# Shaping a nanobody against a 2-oxoglutarate oxidoreductase subunit

A methionine on a strand marks this site, with a helix bearing leucine, isoleucine and lysine side chains close by. The target is the gamma subunit of a bacterial 2-oxoglutarate oxidoreductase, and the binder is a 125-residue nanobody. All structures and outcomes here are computed predictions, not measurements.

Target sequence: MLTKCMFSGSGGQGSALMAKLVCLASIKEGLKVVMTQTYGIEQRGGDSTAYVIVSDGPIGSPIVEKDATVAVALSKSIYDLCFEGTAPGGTLFCNTSLVEEPRAPEGFVQVGLPVSDMAMEAGSVRSANMVMLGAVLARTGLLKLETVEQVLTETMGAKKPALLEMNIKALHTGYEAGLKG

Starting nanobody: EVQLLESGGGEVQPGGSLRLSCAASGFTVSKSFMSWYRQAPGKQREWVSTILPFGFPVYAESVKGRFTISRDNAKNTLYLQMSSLRAEDTAVYYCAKGNIFVFGVDNPDLGVDYWGQGTLVTVKP

The two are predicted to dock like this:
Amino acid sequence: MLTKCMFSGSGGQGSALMAKLVCLASIKEGLKVVMTQTYGIEQRGGDSTAYVIVSDGPIGSPIVEKDATVAVALSKSIYDLCFEGTAPGGTLFCNTSLVEEPRAPEGFVQVGLPVSDMAMEAGSVRSANMVMLGAVLARTGLLKLETVEQVLTETMGAKKPALLEMNIKALHTGYEAGLKG
Amino acid sequence: EVQLLESGGGEVQPGGSLRLSCAASGFTVSKSFMSWYRQAPGKQREWVSTILPFGFPVYAESVKGRFTISRDNAKNTLYLQMSSLRAEDTAVYYCAKGNIFVFGVDNPDLGVDYWGQGTLVTVKP
């Protein structure tokens, strides 16, 4: 299994945190991982993209370039980039709270979820990234939900317990939605 | 100009401790993937530990629980605290800077932009 992840959003939407959690959880599950920093996208309107490659076998290239098997678009401003970056047979997850009329997918699956609205109902719109990550885990089976929870607890639990609790709730909310959809 | 200067190596008895330092210049340590690697005589260089830009440490299984990676942002310095040292820990230890984190792949050097000169750690039999 080789999964090439592209996590994109506006500043403050936490695409880098999604990539970090996937990276750390993959290590905990004994998988091979390549993670890169964002390629300087952050200074254009605050958008950022983070890339993670996960595999149980060899990873030949450290680069995700228009061949993402899992792409996440958290905002309208980077939706076209994610759409064109999704490989045939891949899955594009898009935040329909902000992407009102997503394009018809060409050769890949598109999953639309109103994750900003869902995060608001779960406690805070700032957890929209965790709602989306939950849905990604449910639809792809990339990582166990429990492993991502452990990593989230290890990275923020002692310093920010209220934020941890909110993010765990958001993660579960997204996971349940991803199973149904 | 990026420079990485390791220090703190030496000889130690089994079960002993050492702290390695890596003074960095030309970039900010907290904004990079900072790593320690080691190379035993006659062996390939192997990954030891990485501290991610936000301060989260990751360790090779062989050193987990015995080594601690850390950094001092004010001094722009990376550290490796080594304890419960064993003969198989004998190696030249390298400080490394990169913008790509690589774990479990055949070429662990793939993510390294710059290497230090290395510091020798010898654990006596």

Numbering runs sequentially along each chain and follows no antibody scheme. Each candidate makes one replacement in the current lead, which at first is the starting nanobody.

## 1. F to W at position 101

The bottom line on F to W at position 101 is poorer predicted binding. In CDR3, F101 rests against target C23 and I27 while its backbone hydrogen-bonds to that of target M35. The tryptophan candidate cannot be placed reliably, perhaps because the larger ring does not fit between helix and strand. F101 stays.

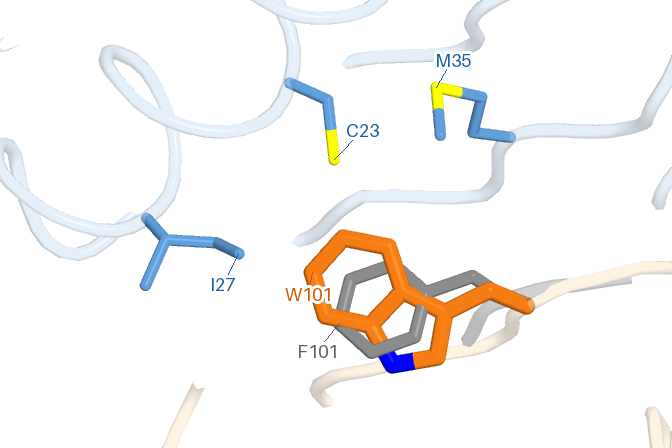
F to W at position 101, overlaid on the earlier pose, with the old side chain gray, the new one orange and target C23, I27 and M35 blue. Throughout, dashed lines are the polar contacts of just the one model drawn; the text follows the consensus of the predictions, so the two can differ.

## 2. F to I at position 33

F to I at position 33 is classed as neutral for predicted affinity. F33, in CDR1, touches target M35 and Q37, whereas isoleucine makes no consistent contact. The ring's contacts therefore seem to add little in this design, and the current lead is unchanged.

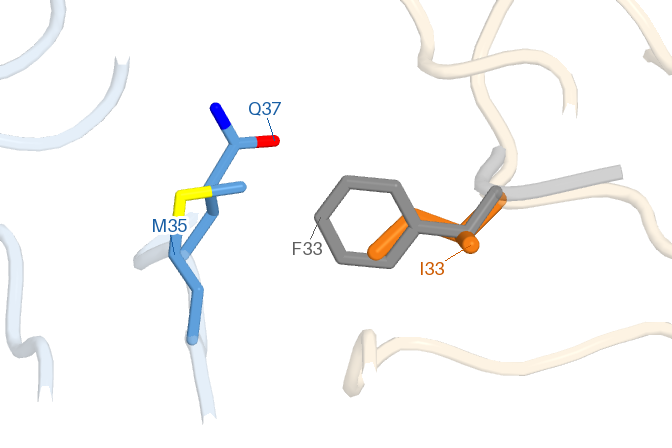
F to I at position 33, beside target M35 and Q37.

## 3. F to L at position 101

As a variant of the current lead, F to L at position 101 is a weaker predicted binder. Phenylalanine lies against target C23 and I27, but leucine yields no dependable binding arrangement. Leucine is also hydrophobic, so the flat shape of the ring may matter. The replacement is dropped.

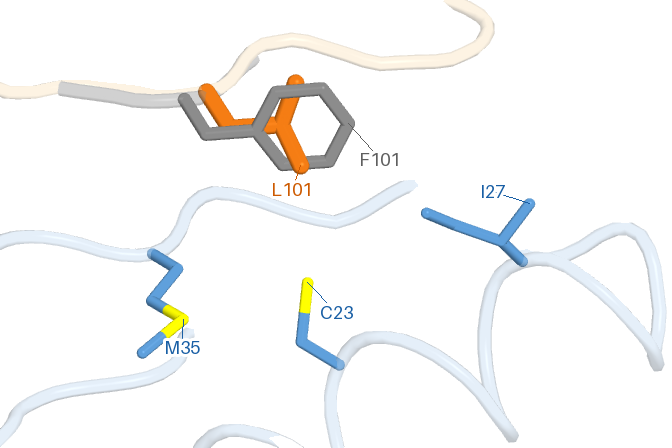
F to L at position 101, with target C23, I27 and M35.

## 4. N to P at position 99

For N to P at position 99, predicted affinity goes up. Both versions of this CDR3 residue form a backbone hydrogen bond with the backbone of target Q37. The gains come nearby, as binder F33 reaches target T36 and binder F101 settles against target M35. Proline restricts backbone rotation, which plausibly holds the loop in a shape suited to the target strand. This candidate becomes the current lead.

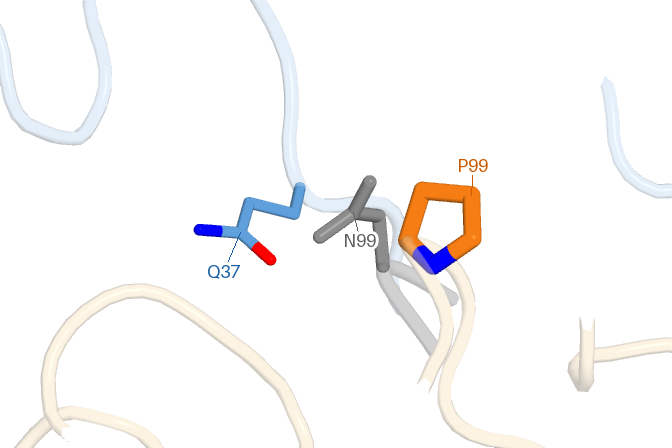
N to P at position 99, beside target Q37.

## 5. F to I at position 103

F to I at position 103 comes out with much poorer predicted binding. F103, in CDR3, leans on target I27 and pairs its backbone with that of target V33. With isoleucine, the modelled complex is too uncertain to read. A shorter, branched side chain may fail to reach the helix while its backbone lies along the strand. F103 is kept.

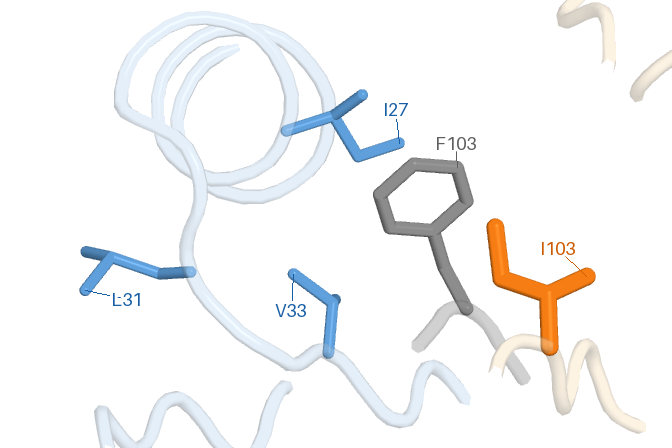
F to I at position 103, overlaid on the earlier pose, with target I27, L31 and V33.

## 6. K to L at position 31

K to L at position 31 falls in the affinity-neutral class in the prediction. This CDR1 residue hydrogen-bonds to target Q37 through its backbone both before and after, which may explain why exchanging a charged side chain for a hydrophobic one matters little. The current lead retains K31.

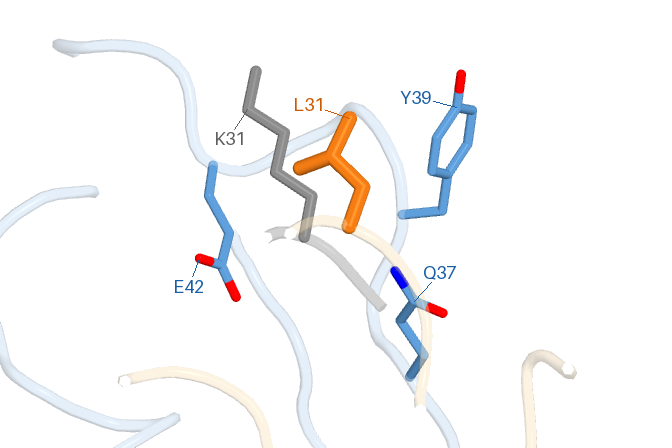
K to L at position 31, with target Q37, Y39 and E42.

## 7. F to S at position 101

Relative to the current lead, F to S at position 101 gives a far weaker predicted binder. F101 now fits against target C23, I27 and M35, while the serine candidate has no trustworthy placement. Serine could in principle keep the backbone hydrogen bond, but its small polar side chain probably leaves this hydrophobic patch uncovered. F101 remains.

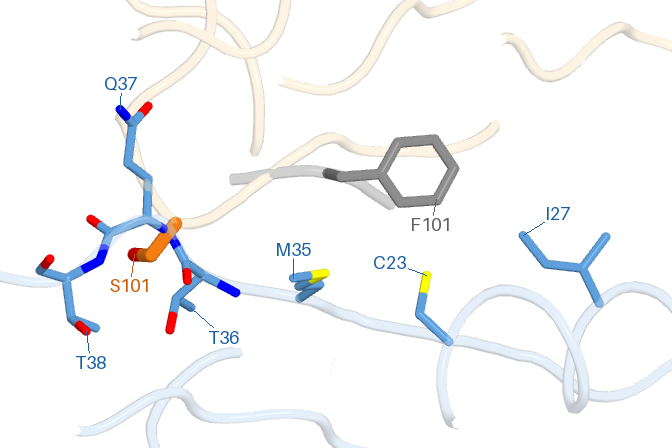
F to S at position 101, overlaid on the earlier pose, with target residues including C23, I27 and M35.

## 8. G to N at position 98

With G to N at position 98, predicted affinity goes sharply down. G98, in CDR3, only grazes target Q37, and the asparagine candidate cannot be positioned with confidence, so contacts do not explain the loss. The loop may need glycine's small size or its unusual backbone angles. G98 stays.

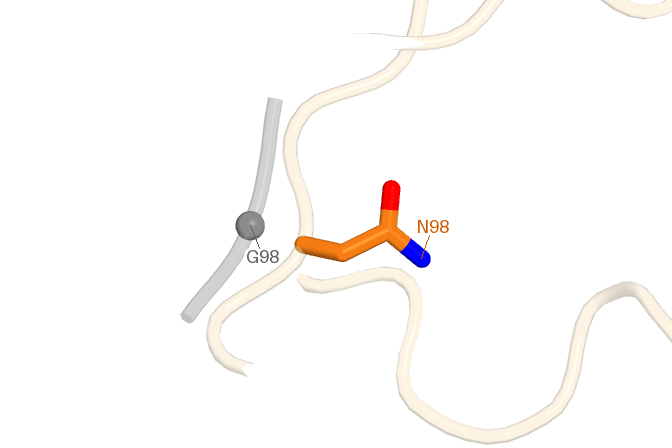
G to N at position 98, with no target residue near enough to be drawn.

## 9. P to A at position 99

The result of P to A at position 99 is poorer predicted binding. P99 shares a backbone hydrogen bond with target Q37, and alanine leaves the binding geometry unresolved. Both alanine and asparagine trail proline, which supports the inference that backbone restraint helps here. P99 is carried forward.

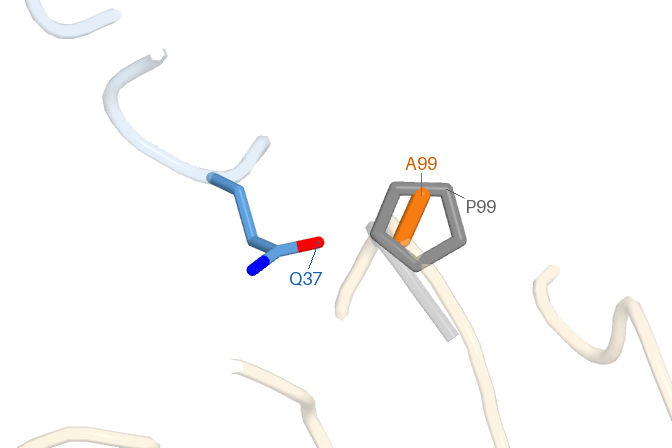
P to A at position 99, beside target Q37.

## 10. F to I at position 54

The prediction classes F to I at position 54 as affinity-reducing. F54, in CDR2, sits against target A16 and K20, and no reliable arrangement emerges for isoleucine. An aromatic ring can lie along the hydrocarbon part of a lysine, and isoleucine may lack the reach to do the same. F54 is retained.

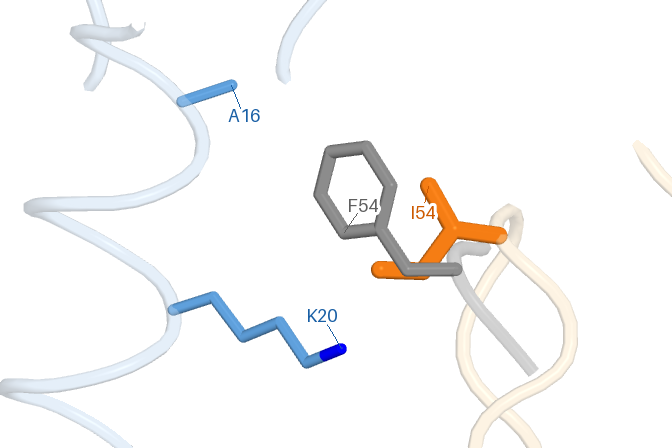
F to I at position 54, with target A16 and K20.

## 11. V to F at position 105

As a variant of the current lead, V to F at position 105 is a stronger predicted binder. V105, in CDR3, touches target I59. Phenylalanine keeps that loop contact and also reaches K32 and V34 on the target strand. The larger side chain appears to cover surface that valine leaves open. This candidate, carrying P99 and F105, becomes the current lead.

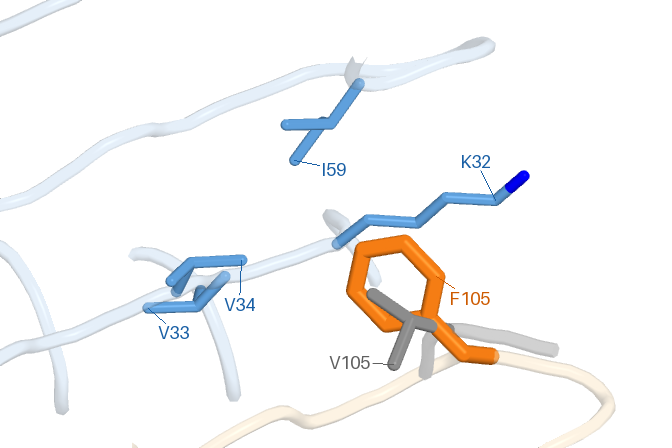
V to F at position 105, with target K32, V33, V34 and I59.

## 12. F to W at position 101

For F to W at position 101, now alongside P99 and F105, predicted affinity is far down. F101 still contacts target C23 and I27 and bonds to the backbone of target M35, while tryptophan again gives no credible placement. The changes elsewhere in CDR3 apparently make no room for a bigger ring. The current lead stands.

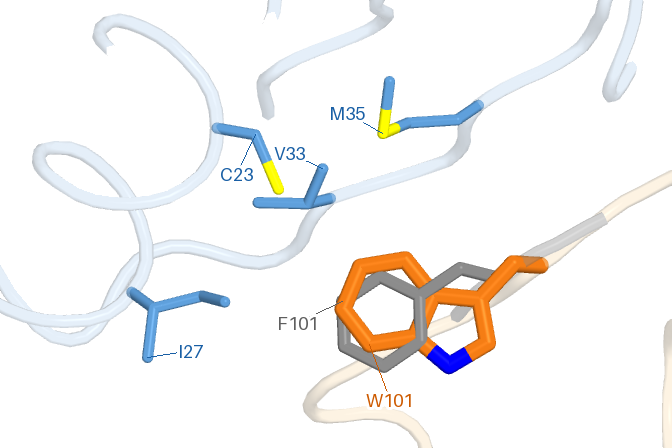
F to W at position 101, with target C23, I27, V33 and M35.

## 13. P to F at position 53

The bottom line on P to F at position 53 is greatly improved predicted binding. P53, in CDR2, has no lasting contact with the target, whereas phenylalanine nestles against K20, C23 and L24 on the target helix and M35 on the strand.

The surrounding contacts shift too. Binder F54 gains target L17 and T155, while binder L52 loses target L24 and binder F56 loses target T155. Filling the space between helix and strand probably outweighs those losses. This candidate becomes the current lead.

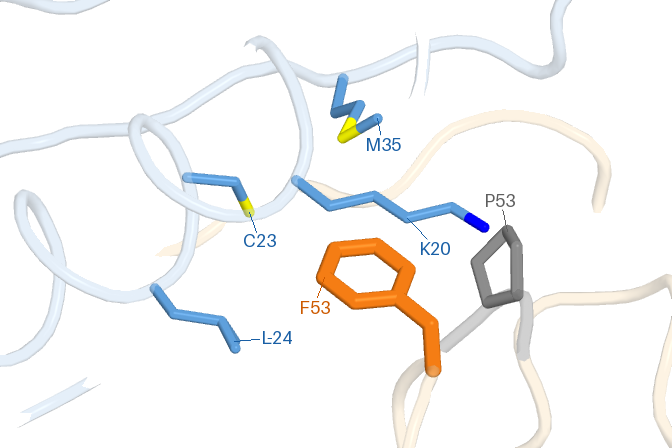
P to F at position 53, with target K20, C23, L24 and M35.

## 14. F to M at position 53

F to M at position 53 is classed as strongly affinity-reducing in the prediction. Methionine gives up the ring's contacts with target K20, C23, L24 and M35 and touches target Q37 instead. Binder F54 also loses target L17 and T155. Binder F56 regains target T155 and binder F101 regains target M35, but these do not compensate. A flexible hydrophobic chain seems a poor substitute for a broad, rigid ring, and F53 stays.

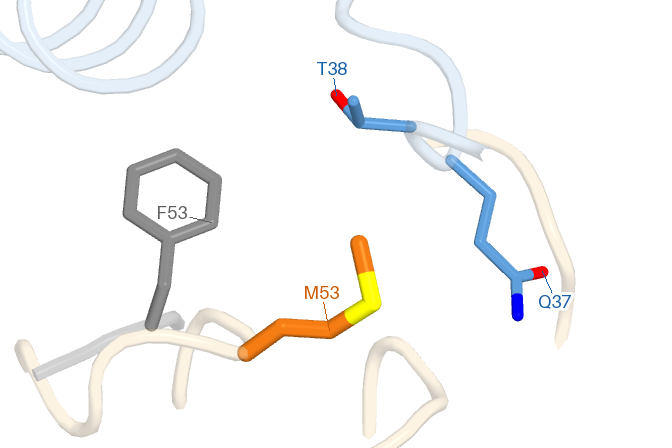
F to M at position 53, with the earlier binder overlaid on the new pose, beside target Q37 and T38.

## 15. F to E at position 56

Compared with the current lead, F to E at position 56 gives a weaker predicted binder. F56, in CDR2, lies against target L24 and K28, while glutamate contacts target K20, L24 and T155. Binder F54 gains target M35 and binder I100 gains target P62, but binder F53 loses target K20, C23 and L24.

A negative charge might look attractive near these lysines, yet no salt bridge is seen. The likely cost is the separation of F53 from the helix. F56 is kept.

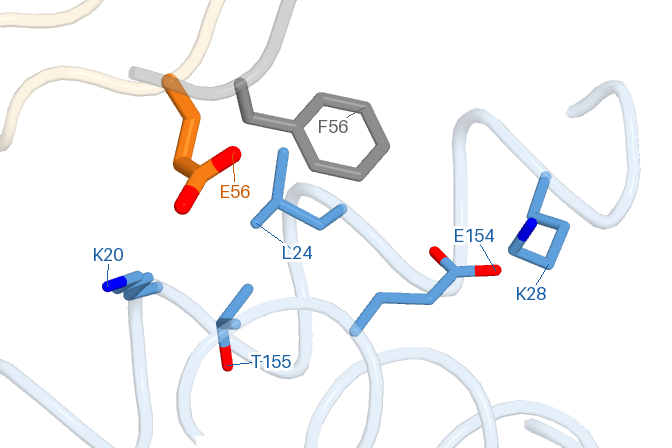
F to E at position 56, with target K20, L24, K28, E154 and T155.

## The final design

Candidate 13 is the best overall and is predicted to bind far better than the starting nanobody. It combines N to P at position 99, V to F at position 105 and P to F at position 53.

Final sequence: EVQLLESGGGEVQPGGSLRLSCAASGFTVSKSFMSWYRQAPGKQREWVSTILFFGFPVYAESVKGRFTISRDNAKNTLYLQMSSLRAEDTAVYYCAKGPIFVFGFDNPDLGVDYWGQGTLVTVKP

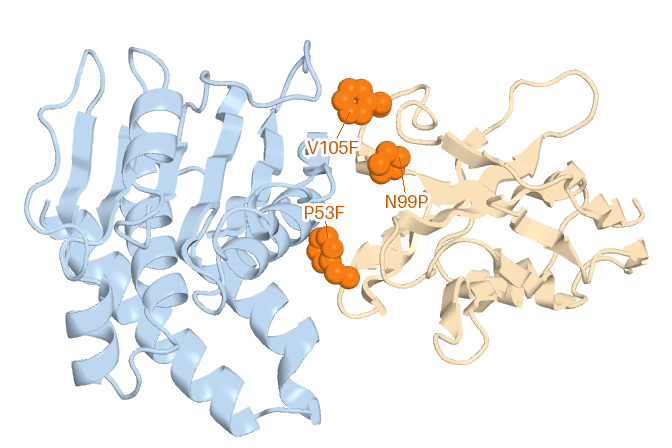
The whole final complex, with the target pale blue, the binder pale orange and the side chains that differ from the start as orange spheres.

## What this target wants from a binder

The predictions favor a CDR3 that runs along the target strand, with binder P99, F101 and F103 pairing their backbones with target Q37, M35 and V33. Among the residues tried, they prefer glycine at position 98 and proline at 99, probably for loop shape. Phenylalanines at 101 and 103 cover target I27, and another at 105 spans target V34 and I59.

In CDR2, the predictions favor aromatic rings against the target helix. F53 links that helix to target M35, with F54 and F56 covering target K20, L24 and K28 between them. Binder positions 31 and 33 in CDR1 look more forgiving, though each is tested with only one replacement.

The predictions disfavor aliphatic substitutes for the rings at positions 53, 54, 101 and 103, glutamate at 56, and serine or tryptophan at 101. At these positions, the flat, medium-sized ring of phenylalanine gives the best modelled binding of the side chains tried.